# An antibody Fv against archaeal nascent polypeptide-associated complex protein

The target is an archaeal nascent polypeptide-associated complex protein: MMPAGIDPKQMAKLMKQMGINTNEINASEVIINTEDKRIIIEDPHVVEISVQGQKSYQISGRVREEEKLFSEEDVKMVMEQANCSREEAVKALKETKGDIAEAIMKLQK

The starting Fv, numbered sequentially along each chain, is: VH: EVQLQESGPGLAKPSQTLSLTCSVTGSSITLGYWNWIRKFPGNKLEYMGYIKPSGSTYYNPSLKSQISITRDTSKNHYYLQLNSVTTEDTATYYCARNWRLIRRFDVWGTGTTVTVSS VL: DIVLTQSPASLPVSLGQRATISCRASKSVDSSRRSYMHWYQQKPGQPPKPLIYLASNLHSGVPARFSGSGSGTDFTLNIHPVEEEDAATYYCQHTRHTPYTFGGGTKLEIK

This is the structural model for those sequences.
Amino acid sequence: MMPAGIDPKQMAKLMKQMGINTNEINASEVIINTEDKRIIIEDPHVVEISVQGQKSYQISGRVREEEKLFSEEDVKMVMEQANCSREEAVKALKETKGDIAEAIMKLQK
Amino acid sequence: EVQLQESGPGLAKPSQTLSLTCSVTGSSITLGYWNWIRKFPGNKLEYMGYIKPSGSTYYNPSLKSQISITRDTSKNHYYLQLNSVTTEDTATYYCARNWRLIRRFDVWGTGTTVTVSS
Amino acid sequence: DIVLTQSPASLPVSLGQRATISCRASKSVDSSRRSYMHWYQQKPGQPPKPLIYLASNLHSGVPARFSGSGSGTDFTLNIHPVEEEDAATYYCQHTRHTPYTFGGGTKLEIK
Repeated sequence: MMPAGIDPKQMAKLMKQMGINTNEINASEVIINTEDKRIIIEDPHVVEISVQGQKSYQISGRVREEEKLFSEEDVKMVMEQANCSREEAVKALKETKGDIAEAIMKLQK
Repeated sequence: EVQLQESGPGLAKPSQTLSLTCSVTGSSITLGYWNWIRKFPGNKLEYMGYIKPSGSTYYNPSLKSQISITRDTSKNHYYLQLNSVTTEDTATYYCARNWRLIRRFDVWGTGTTVTVSS
Repeated sequence: DIVLTQSPASLPVSLGQRATISCRASKSVDSSRRSYMHWYQQKPGQPPKPLIYLASNLHSGVPARFSGSGSGTDFTLNIHPVEEEDAATYYCQHTRHTPYTFGGGTKLEIK
């Protein structure tokens, strides 16, 4: 990150002297998958920062979130526990808003 | 139907290791998350930890140096080991199942009471 | 840790009346438009039984006279009308993140 008022060439030189390398990544979006949501960063500015082989990423952009009700792994667990088809498992998970326990209960009646 | 049943010694002495078994029928312990919860005298509940489908565990930091949770998938059992117990570990111990994401406990065992005293 | 404070600790109620139990969290238990707060009923000699999940959803088999509401840090369990079989201790519990914690319990007694 470059402070206001500092010469960019002087900052780049200091970073090289400390063994810090940066690489701008041209990406259309960044997706962060969490347990209960997807975080989508649109039109991102992505800078990869490498310090002695260790990489980190600085990301900015327009943020939106999508609710994540269930995964394919959740579908598989429902199918195995309830001995049902994929379509039945997906339907139950949608009806229970991703609650695996209630989905299994609905299917075992 | 899914049924969970705890078993253990009933009595333990301070400094001993407490070992409990949860026997599970009606579901494979490789599906879902398998937990231990305890209820102290005075009716307070404490979450202890889990073992998940991969076999990896989580332990409440308050118990981290004492607790171990393991399983035997061929017997469909999972276990609690609590090292160096004190009288403060006197409680009713429950096994319970939950699932990814929402994580409320949907099935509980009947509980087993352990008293730690000299 | 998120601390859950239930009130009251003891709640005497006449048959047919409304019982209202409060649970307050020290931090928000919300994520992704969900409140990760749950309610359990426990009778002597029995394990806790699930009642309400995600603040307001009834667990399968739970009578409609049970209802839950709230978001963020403030949650309520309502029982109306109270029936004789509802005498029990009620616990709130969050699963926003580990460690999961429980409220101190509310003992509902029939007058």

All structures and outcomes here are computed predictions, and none is measured in an assay.

## CDR-H3 and its light-chain neighbours

The first candidate carries heavy-chain Asn98Leu and is predicted to bind less strongly than its template, the starting Fv. Asn98, in CDR-H3, makes no lasting contact with the target, yet with leucine there the complex cannot be modelled reliably. The contacts offer no explanation, though an effect on loop shape is possible. The template is kept.

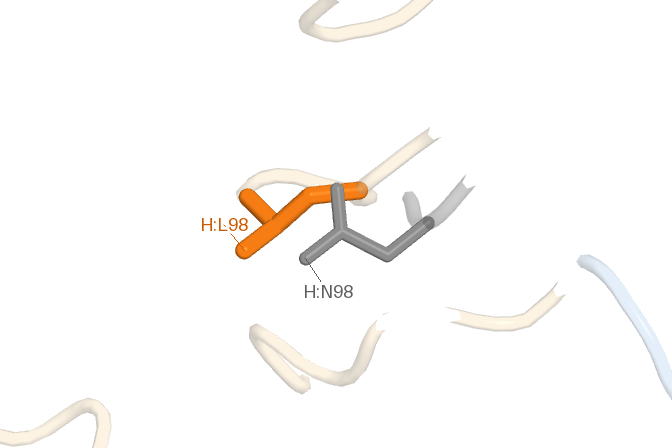
Heavy-chain Asn98Leu, with no target residue close enough to draw; close-ups show old side chains in gray, new ones in orange and target residues in blue. In every panel, a dashed line is a polar contact in that particular model; the text follows the consensus of the predictions, so the two can differ.

Taken together, heavy-chain Arg100Tyr and light-chain His59Lys appear to disfavor predicted binding. Arg100 forms a salt bridge with target Asp74 and a hydrogen bond to the backbone of target Glu35, while His59 in CDR-L2 only grazes target Glu102 and Met105. The candidate's placement is uncertain. Tyrosine cannot supply the charge that suits Asp74, a plausible cause, but the two mutations are not separated.

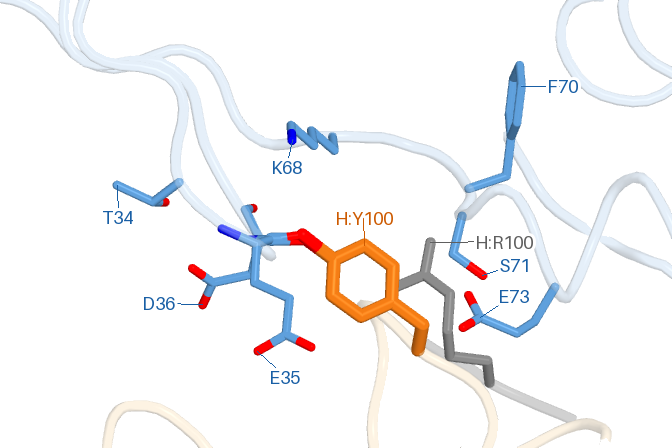
Heavy-chain Arg100Tyr, with target residues including Glu35, Asp36, Lys68 and Glu73.

Weaker binding is computed for heavy-chain Trp99Val with light-chain Ser32Asn and His59Val. In the template, Trp99 lies across target Met77, Gln81, Ile100, Ala101 and Ile104, a largely nonpolar helical surface, and Ser32 hydrogen-bonds to target Asp36. No dependable arrangement emerges for the candidate. Valine is probably too small to cover what the indole ring covers, although the light-chain mutations may contribute.

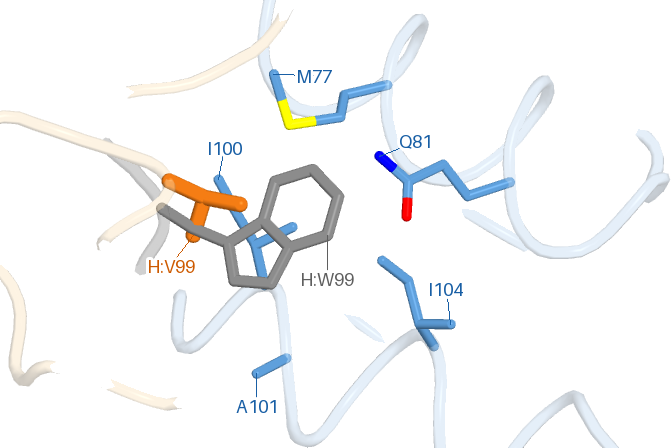
Heavy-chain Trp99Val, with target Met77, Gln81, Ile100, Ala101 and Ile104.

The candidate combining heavy-chain Leu101Tyr with light-chain Ser31Thr and Arg34Met is expected to bind less strongly than the template. Leu101 rests against target Glu35 and Asp36, and Ser31 hydrogen-bonds to that aspartate. Arg34, in CDR-L1, pairs with target Glu67 and donates a hydrogen bond to the backbone of target Lys97. Methionine keeps much of arginine's length but none of its charge or donors, which may be one reason the modelled complex fails to settle.

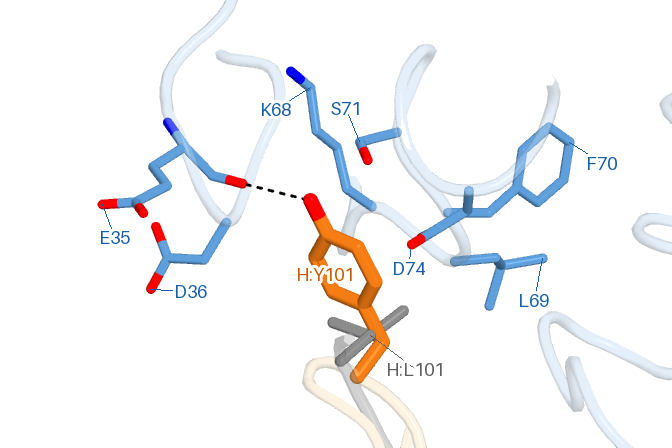
Heavy-chain Leu101Tyr, with target residues including Glu35, Asp36, Phe70 and Asp74.

## CDR-H2 and the rim of the interface

On its own, heavy-chain Ser56Gly appears to favor predicted binding. Neither serine nor glycine at this CDR-H2 position holds a contact with the target. The new interaction lies elsewhere, a salt bridge between light-chain Arg33 and target Glu67. Glycine permits backbone angles that other residues resist, so the benefit may be indirect, but the contacts do not show how it arises. This candidate becomes the template.

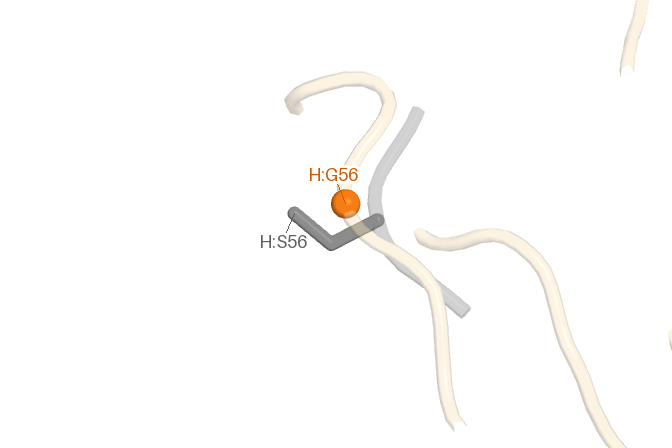
Heavy-chain Ser56Gly, with no target residue near enough to appear.

For light-chain Asp30Ser with Ser31Thr, the computation gives weaker binding. Asp30 has no stable partner on the target, whereas Ser31 hydrogen-bonds to target Asp36. Threonine retains the hydroxyl and adds a methyl group, so the chemistry gives no obvious reason why this candidate cannot be placed with confidence. Neither mutation is adopted here.

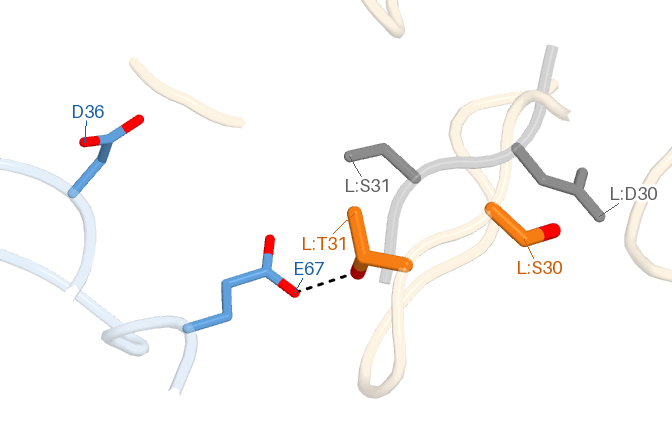
Light-chain Asp30Ser and Ser31Thr, with target Asp36 and Glu67.

With heavy-chain Ser27Tyr and light-chain Tyr53Arg, the Fv is predicted to bind far less strongly than the template. Ser27 in CDR-H1 hydrogen-bonds to target Gln81, and the framework residue Tyr53 leans on target Asp99 and Glu102. Arginine might seem a natural partner for those acids, but the model finds no convincing fit. Losing the flat aromatic ring, or adding bulk at heavy-chain position 27, could outweigh any attraction between charges.

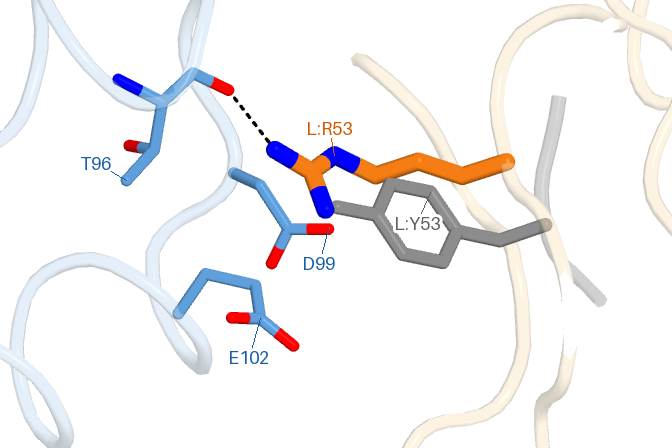
Light-chain Tyr53Arg, with target Thr96, Asp99 and Glu102.

## CDR-L1, CDR-H3 and the acidic loops

As a set, light-chain Ser31Thr, Arg33Val and Tyr36Arg appear to favor predicted binding by a large margin. Ser31 had hydrogen-bonded to target Asp36, and Tyr36 had only brushed it. Now Thr31 hydrogen-bonds to and presses against target Glu67, while Arg36 forms a salt bridge with it. Position 33 gives up its own salt bridge to Glu67 and makes nonpolar contact through valine.

The heavy chain adjusts too: Tyr33 gains a hydrogen bond and Lys52 a salt bridge, both to target Glu35, while the backbone of Gly26 releases target Gln81. Surrounding Glu67 with charge, a hydroxyl and close packing probably suits that glutamate, though no single mutation can be credited. Ser31Thr was also part of an earlier, less favorable pair, so its company evidently matters. All three mutations enter the template.

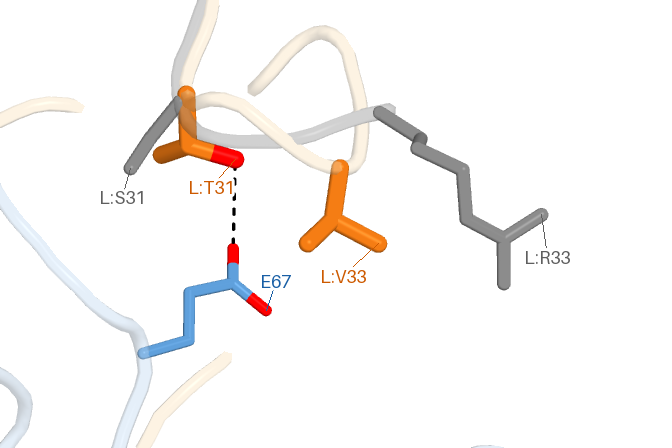
Light-chain Ser31Thr and Arg33Val beside target Glu67, with the old binder laid onto the new pose.

Much weaker binding is computed for heavy-chain Arg97Thr and Arg100Val with light-chain Arg34Glu. Arg97 has only marginal contact with target Gln81. Arg100, however, now bridges to target Asp36 and Asp74 and hydrogen-bonds to the backbone of target Glu35, Lys68 and Leu69, and Arg34 still holds target Glu67 and the Lys97 backbone. The candidate has no trustworthy docking position. Stripping positive charge from an acidic site, and putting a glutamate where it would face Glu67, are likely causes.

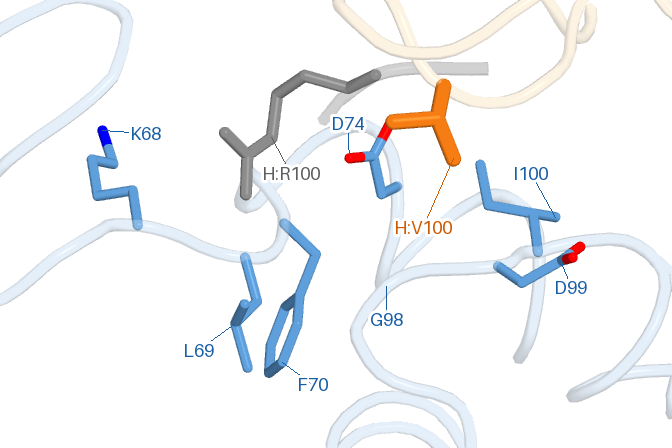
Heavy-chain Arg100Val, with target residues including Lys68, Leu69, Asp74 and Asp99.

The candidate bearing heavy-chain Ile102Gln and light-chain Arg36Tyr is expected to bind far less strongly than the template. Ile102 sits against target Asp99, whereas glutamine finds no steady partner. The restored Tyr36 hydrogen-bonds to target Asp36, and the salt bridge from this position to target Glu67 is gone. Some starting contacts return, including heavy-chain Gly26 with target Gln81, while heavy-chain Lys52 loses target Glu35. The Fv seems to slip back toward its earlier arrangement, and either mutation could be responsible.

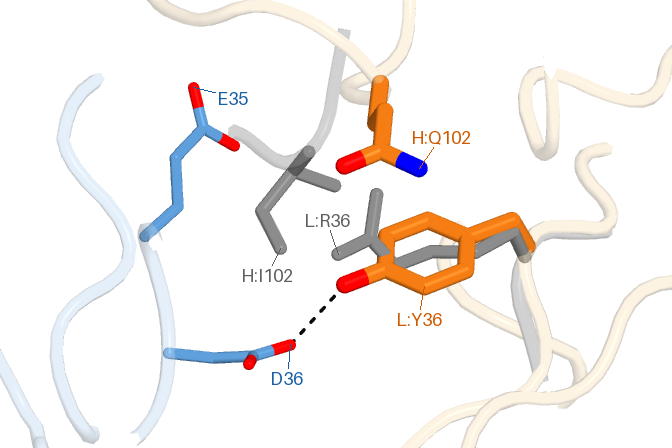
Light-chain Arg36Tyr and heavy-chain Ile102Gln with target Glu35 and Asp36, the old binder laid onto the new pose.

Paired, light-chain Asp30Ser and Arg36Tyr appear to disfavor predicted binding heavily. Asp30 again has no contact to lose, Arg36 has its salt bridge to target Glu67, and the resulting complex is too uncertain to interpret. Both candidates that restore tyrosine fall sharply, which suggests that the positive charge at position 36 matters, although the reversion is never tested alone. The template retains Arg36.

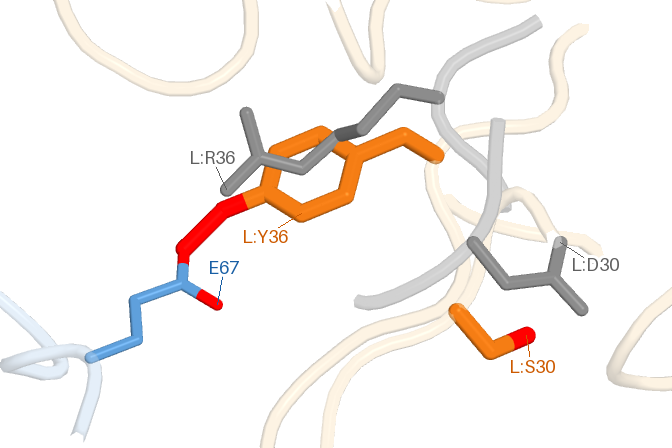
Light-chain Asp30Ser and Arg36Tyr, with target Glu67.

## CDR-H1 and the loops around the central contacts

The computation for heavy-chain Leu31Pro with Asn98Ser gives tighter binding. Leu31 in CDR-H1 touches target Met77, Glu80 and Gln81, and proline keeps only Met77. Position 98 stays out of contact. The heavy chain loses the Ser27 hydrogen bond to target Gln81, the Lys52 salt bridge to target Glu35 and the contact of Pro53 with Met77. In exchange, Arg100 settles against target Glu73, and Leu101 against target Phe70 and Asp74.

A stiffer CDR-H1 or a smaller residue at position 98 may let CDR-H3 seat better, with central packing worth more than the lost peripheral contacts. Both mutations are carried into the template.

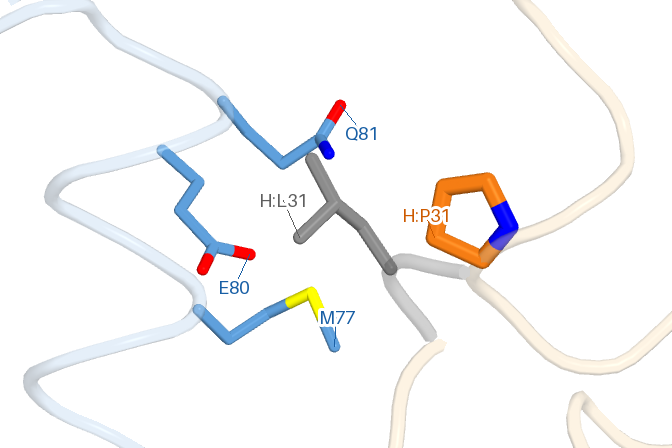
Heavy-chain Leu31Pro, with target Met77, Glu80 and Gln81.

A candidate with heavy-chain Gly32Ala and light-chain Asp30Ser and Ser35Glu is predicted to bind about as strongly as the template. None of these positions engages the target, before or after mutation. Heavy-chain Pro31 picks up contact with target Gln81, to no evident benefit, and the template is unchanged.

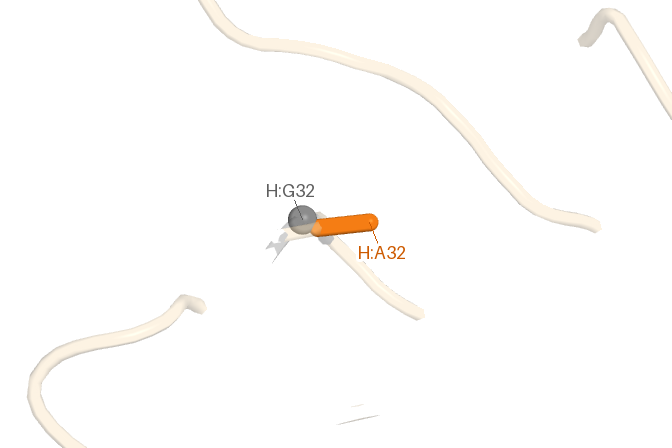
Heavy-chain Gly32Ala, with no target residue within drawing range.

By itself, light-chain Arg34Asn appears to disfavor predicted binding greatly. In this template Arg34 lies along target Glu67 and Leu69, forms a salt bridge with Glu67, and hydrogen-bonds to the backbone of target Lys68, Leu69 and Lys97. Asparagine barely reaches Lys97. Light-chain Thr31 also loses its hold on Glu67, and new contacts, such as a hydrogen bond from light-chain Asn57 to Lys97, do not compensate.

This single mutation isolates the role of Arg34. Its length and guanidinium group probably let it tie two target loops together, a reading consistent with the poor results of the methionine and glutamate candidates.

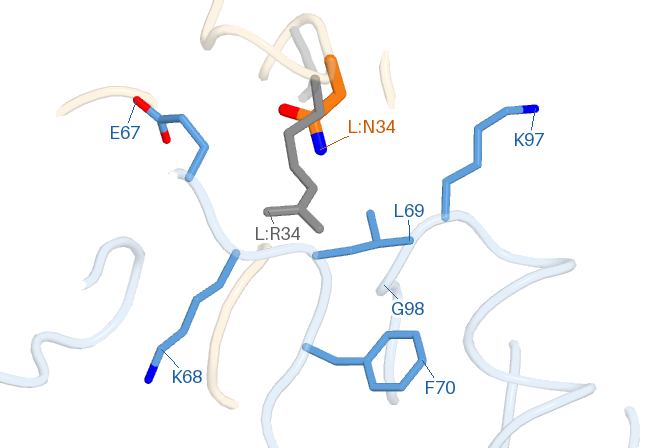
Light-chain Arg34Asn, with target residues including Glu67, Lys68, Leu69 and Lys97.

Essentially unaltered binding is computed for heavy-chain Gly32Ala alone. The added methyl group does not meet the target. Heavy-chain Pro31 again gains contact with target Gln81, which links that small adjustment to the alanine. The mutation is not carried forward.

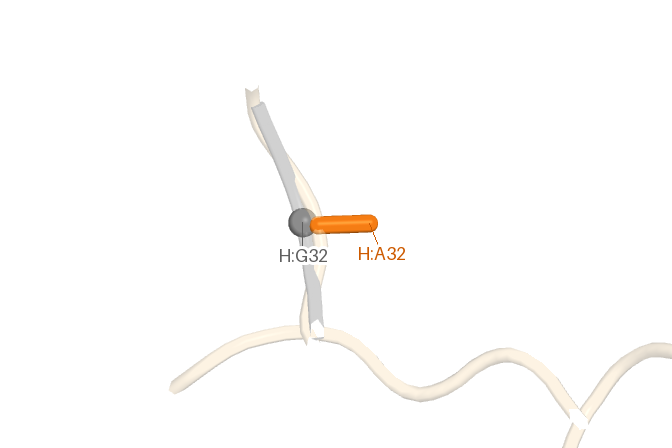
Heavy-chain Gly32Ala as a single mutation, with no target residue close enough to show.

With light-chain Asp30Ser and Ser35Glu, the Fv is expected to match the template in binding. The pair moves a negative charge along CDR-L1 between positions that make no sustained contact with the target. Even in a loop central to recognition, such positions seem to tolerate change on this template, which stays as it is.

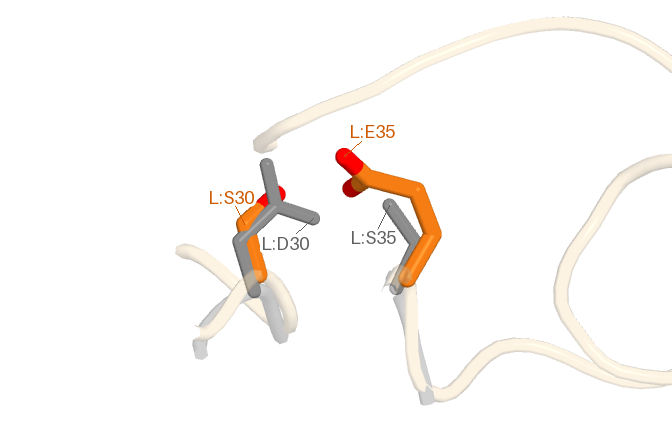
Light-chain Asp30Ser and Ser35Glu, with no target residue near enough to draw.

In combination, heavy-chain Gly32Ala and Phe105Ile and light-chain Ser35Glu appear neutral for predicted binding. Old and new residues alike stay clear of the target. Isoleucine preserves the hydrophobic character of position 105 in CDR-H3, which may be all the loop requires there. The template is retained.

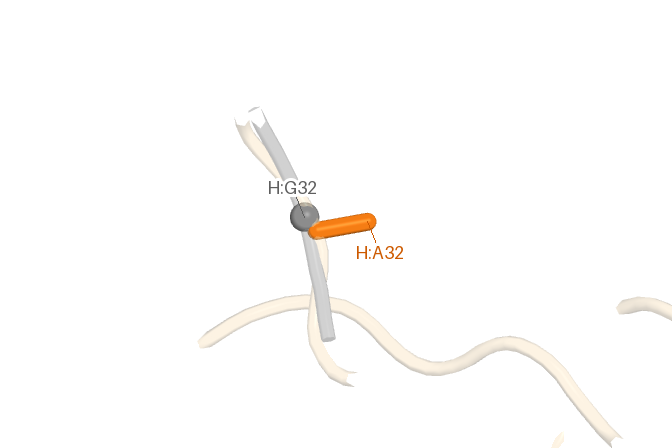
Heavy-chain Gly32Ala from the three-mutation candidate, with no target residue in range.

Heavy-chain Leu101Arg with light-chain Thr31Lys and Ser32His gives weaker computed binding. Leu101 nestles against target Phe70, Asp74 and Gly98. Arginine keeps the first two and adds salt bridges to target Glu35 and Asp74, but loses Gly98, as does neighbouring heavy-chain Ile102. Lys31 bridges to target Asp36, abandoning threonine's hydrogen bond and packing with target Glu67. His32 touches target Asp36, Lys37 and Glu67 but lacks serine's hydrogen bond to the Glu67 backbone.

The extra salt bridges thus bring no net gain, perhaps because burying charges is costly and the smaller residues fit more closely. These mutations are left behind.

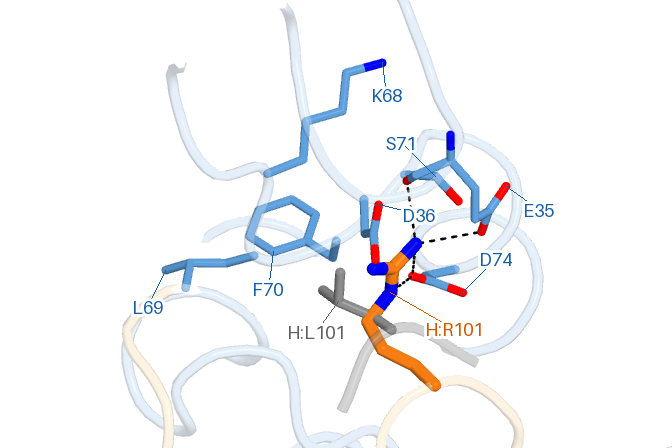
Heavy-chain Leu101Arg, with target residues including Glu35, Asp36, Phe70 and Asp74.

## What the target asks of a binder

The best design overall carries heavy-chain Leu31Pro, Ser56Gly and Asn98Ser and light-chain Ser31Thr, Arg33Val and Tyr36Arg. It is predicted to bind far better than the starting Fv, with moderate confidence in the modelled interface.

Its sequence is: VH: EVQLQESGPGLAKPSQTLSLTCSVTGSSITPGYWNWIRKFPGNKLEYMGYIKPSGGTYYNPSLKSQISITRDTSKNHYYLQLNSVTTEDTATYYCARSWRLIRRFDVWGTGTTVTVSS VL: DIVLTQSPASLPVSLGQRATISCRASKSVDTSVRSRMHWYQQKPGQPPKPLIYLASNLHSGVPARFSGSGSGTDFTLNIHPVEEEDAATYYCQHTRHTPYTFGGGTKLEIK

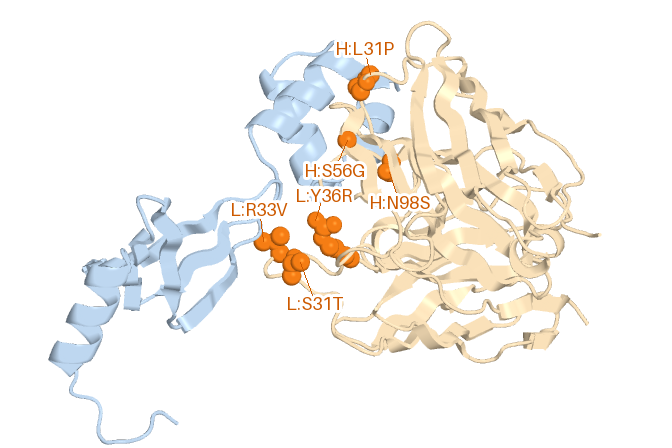
The final complex, with the target in pale blue, the binder in pale orange and side chains that differ from the start as orange spheres.

The predictions favor well-placed arginines against this target's acidic residues. The clearest case is light-chain Arg34, which reaches target Glu67 and the backbone of two loops. Light-chain Arg36 also pairs with Glu67, supported by the small hydroxyl residues at light-chain 31 and 32 and valine at 33. Heavy-chain Arg100 meets target Asp74, and heavy-chain Arg104, never mutated, meets target Asp99 and Glu102.

Among these charges, the models favor close packing: a broad aromatic ring at heavy-chain 99 over target Met77, Ile100, Ala101 and Ile104, aliphatic side chains at heavy-chain 101 and 102 near target Phe70 and Gly98, and tyrosine at light-chain 53. Support for these comes from contacts and combined mutations, so it is less direct.

The predictions argue against shortening, neutralizing or reversing the charge of the anchoring arginines, against leucine at heavy-chain 98, and against adding positive charge at the expense of fit. Positions outside the contact surface often tolerate change, but as heavy-chain Gly56 shows, they can still influence predicted binding.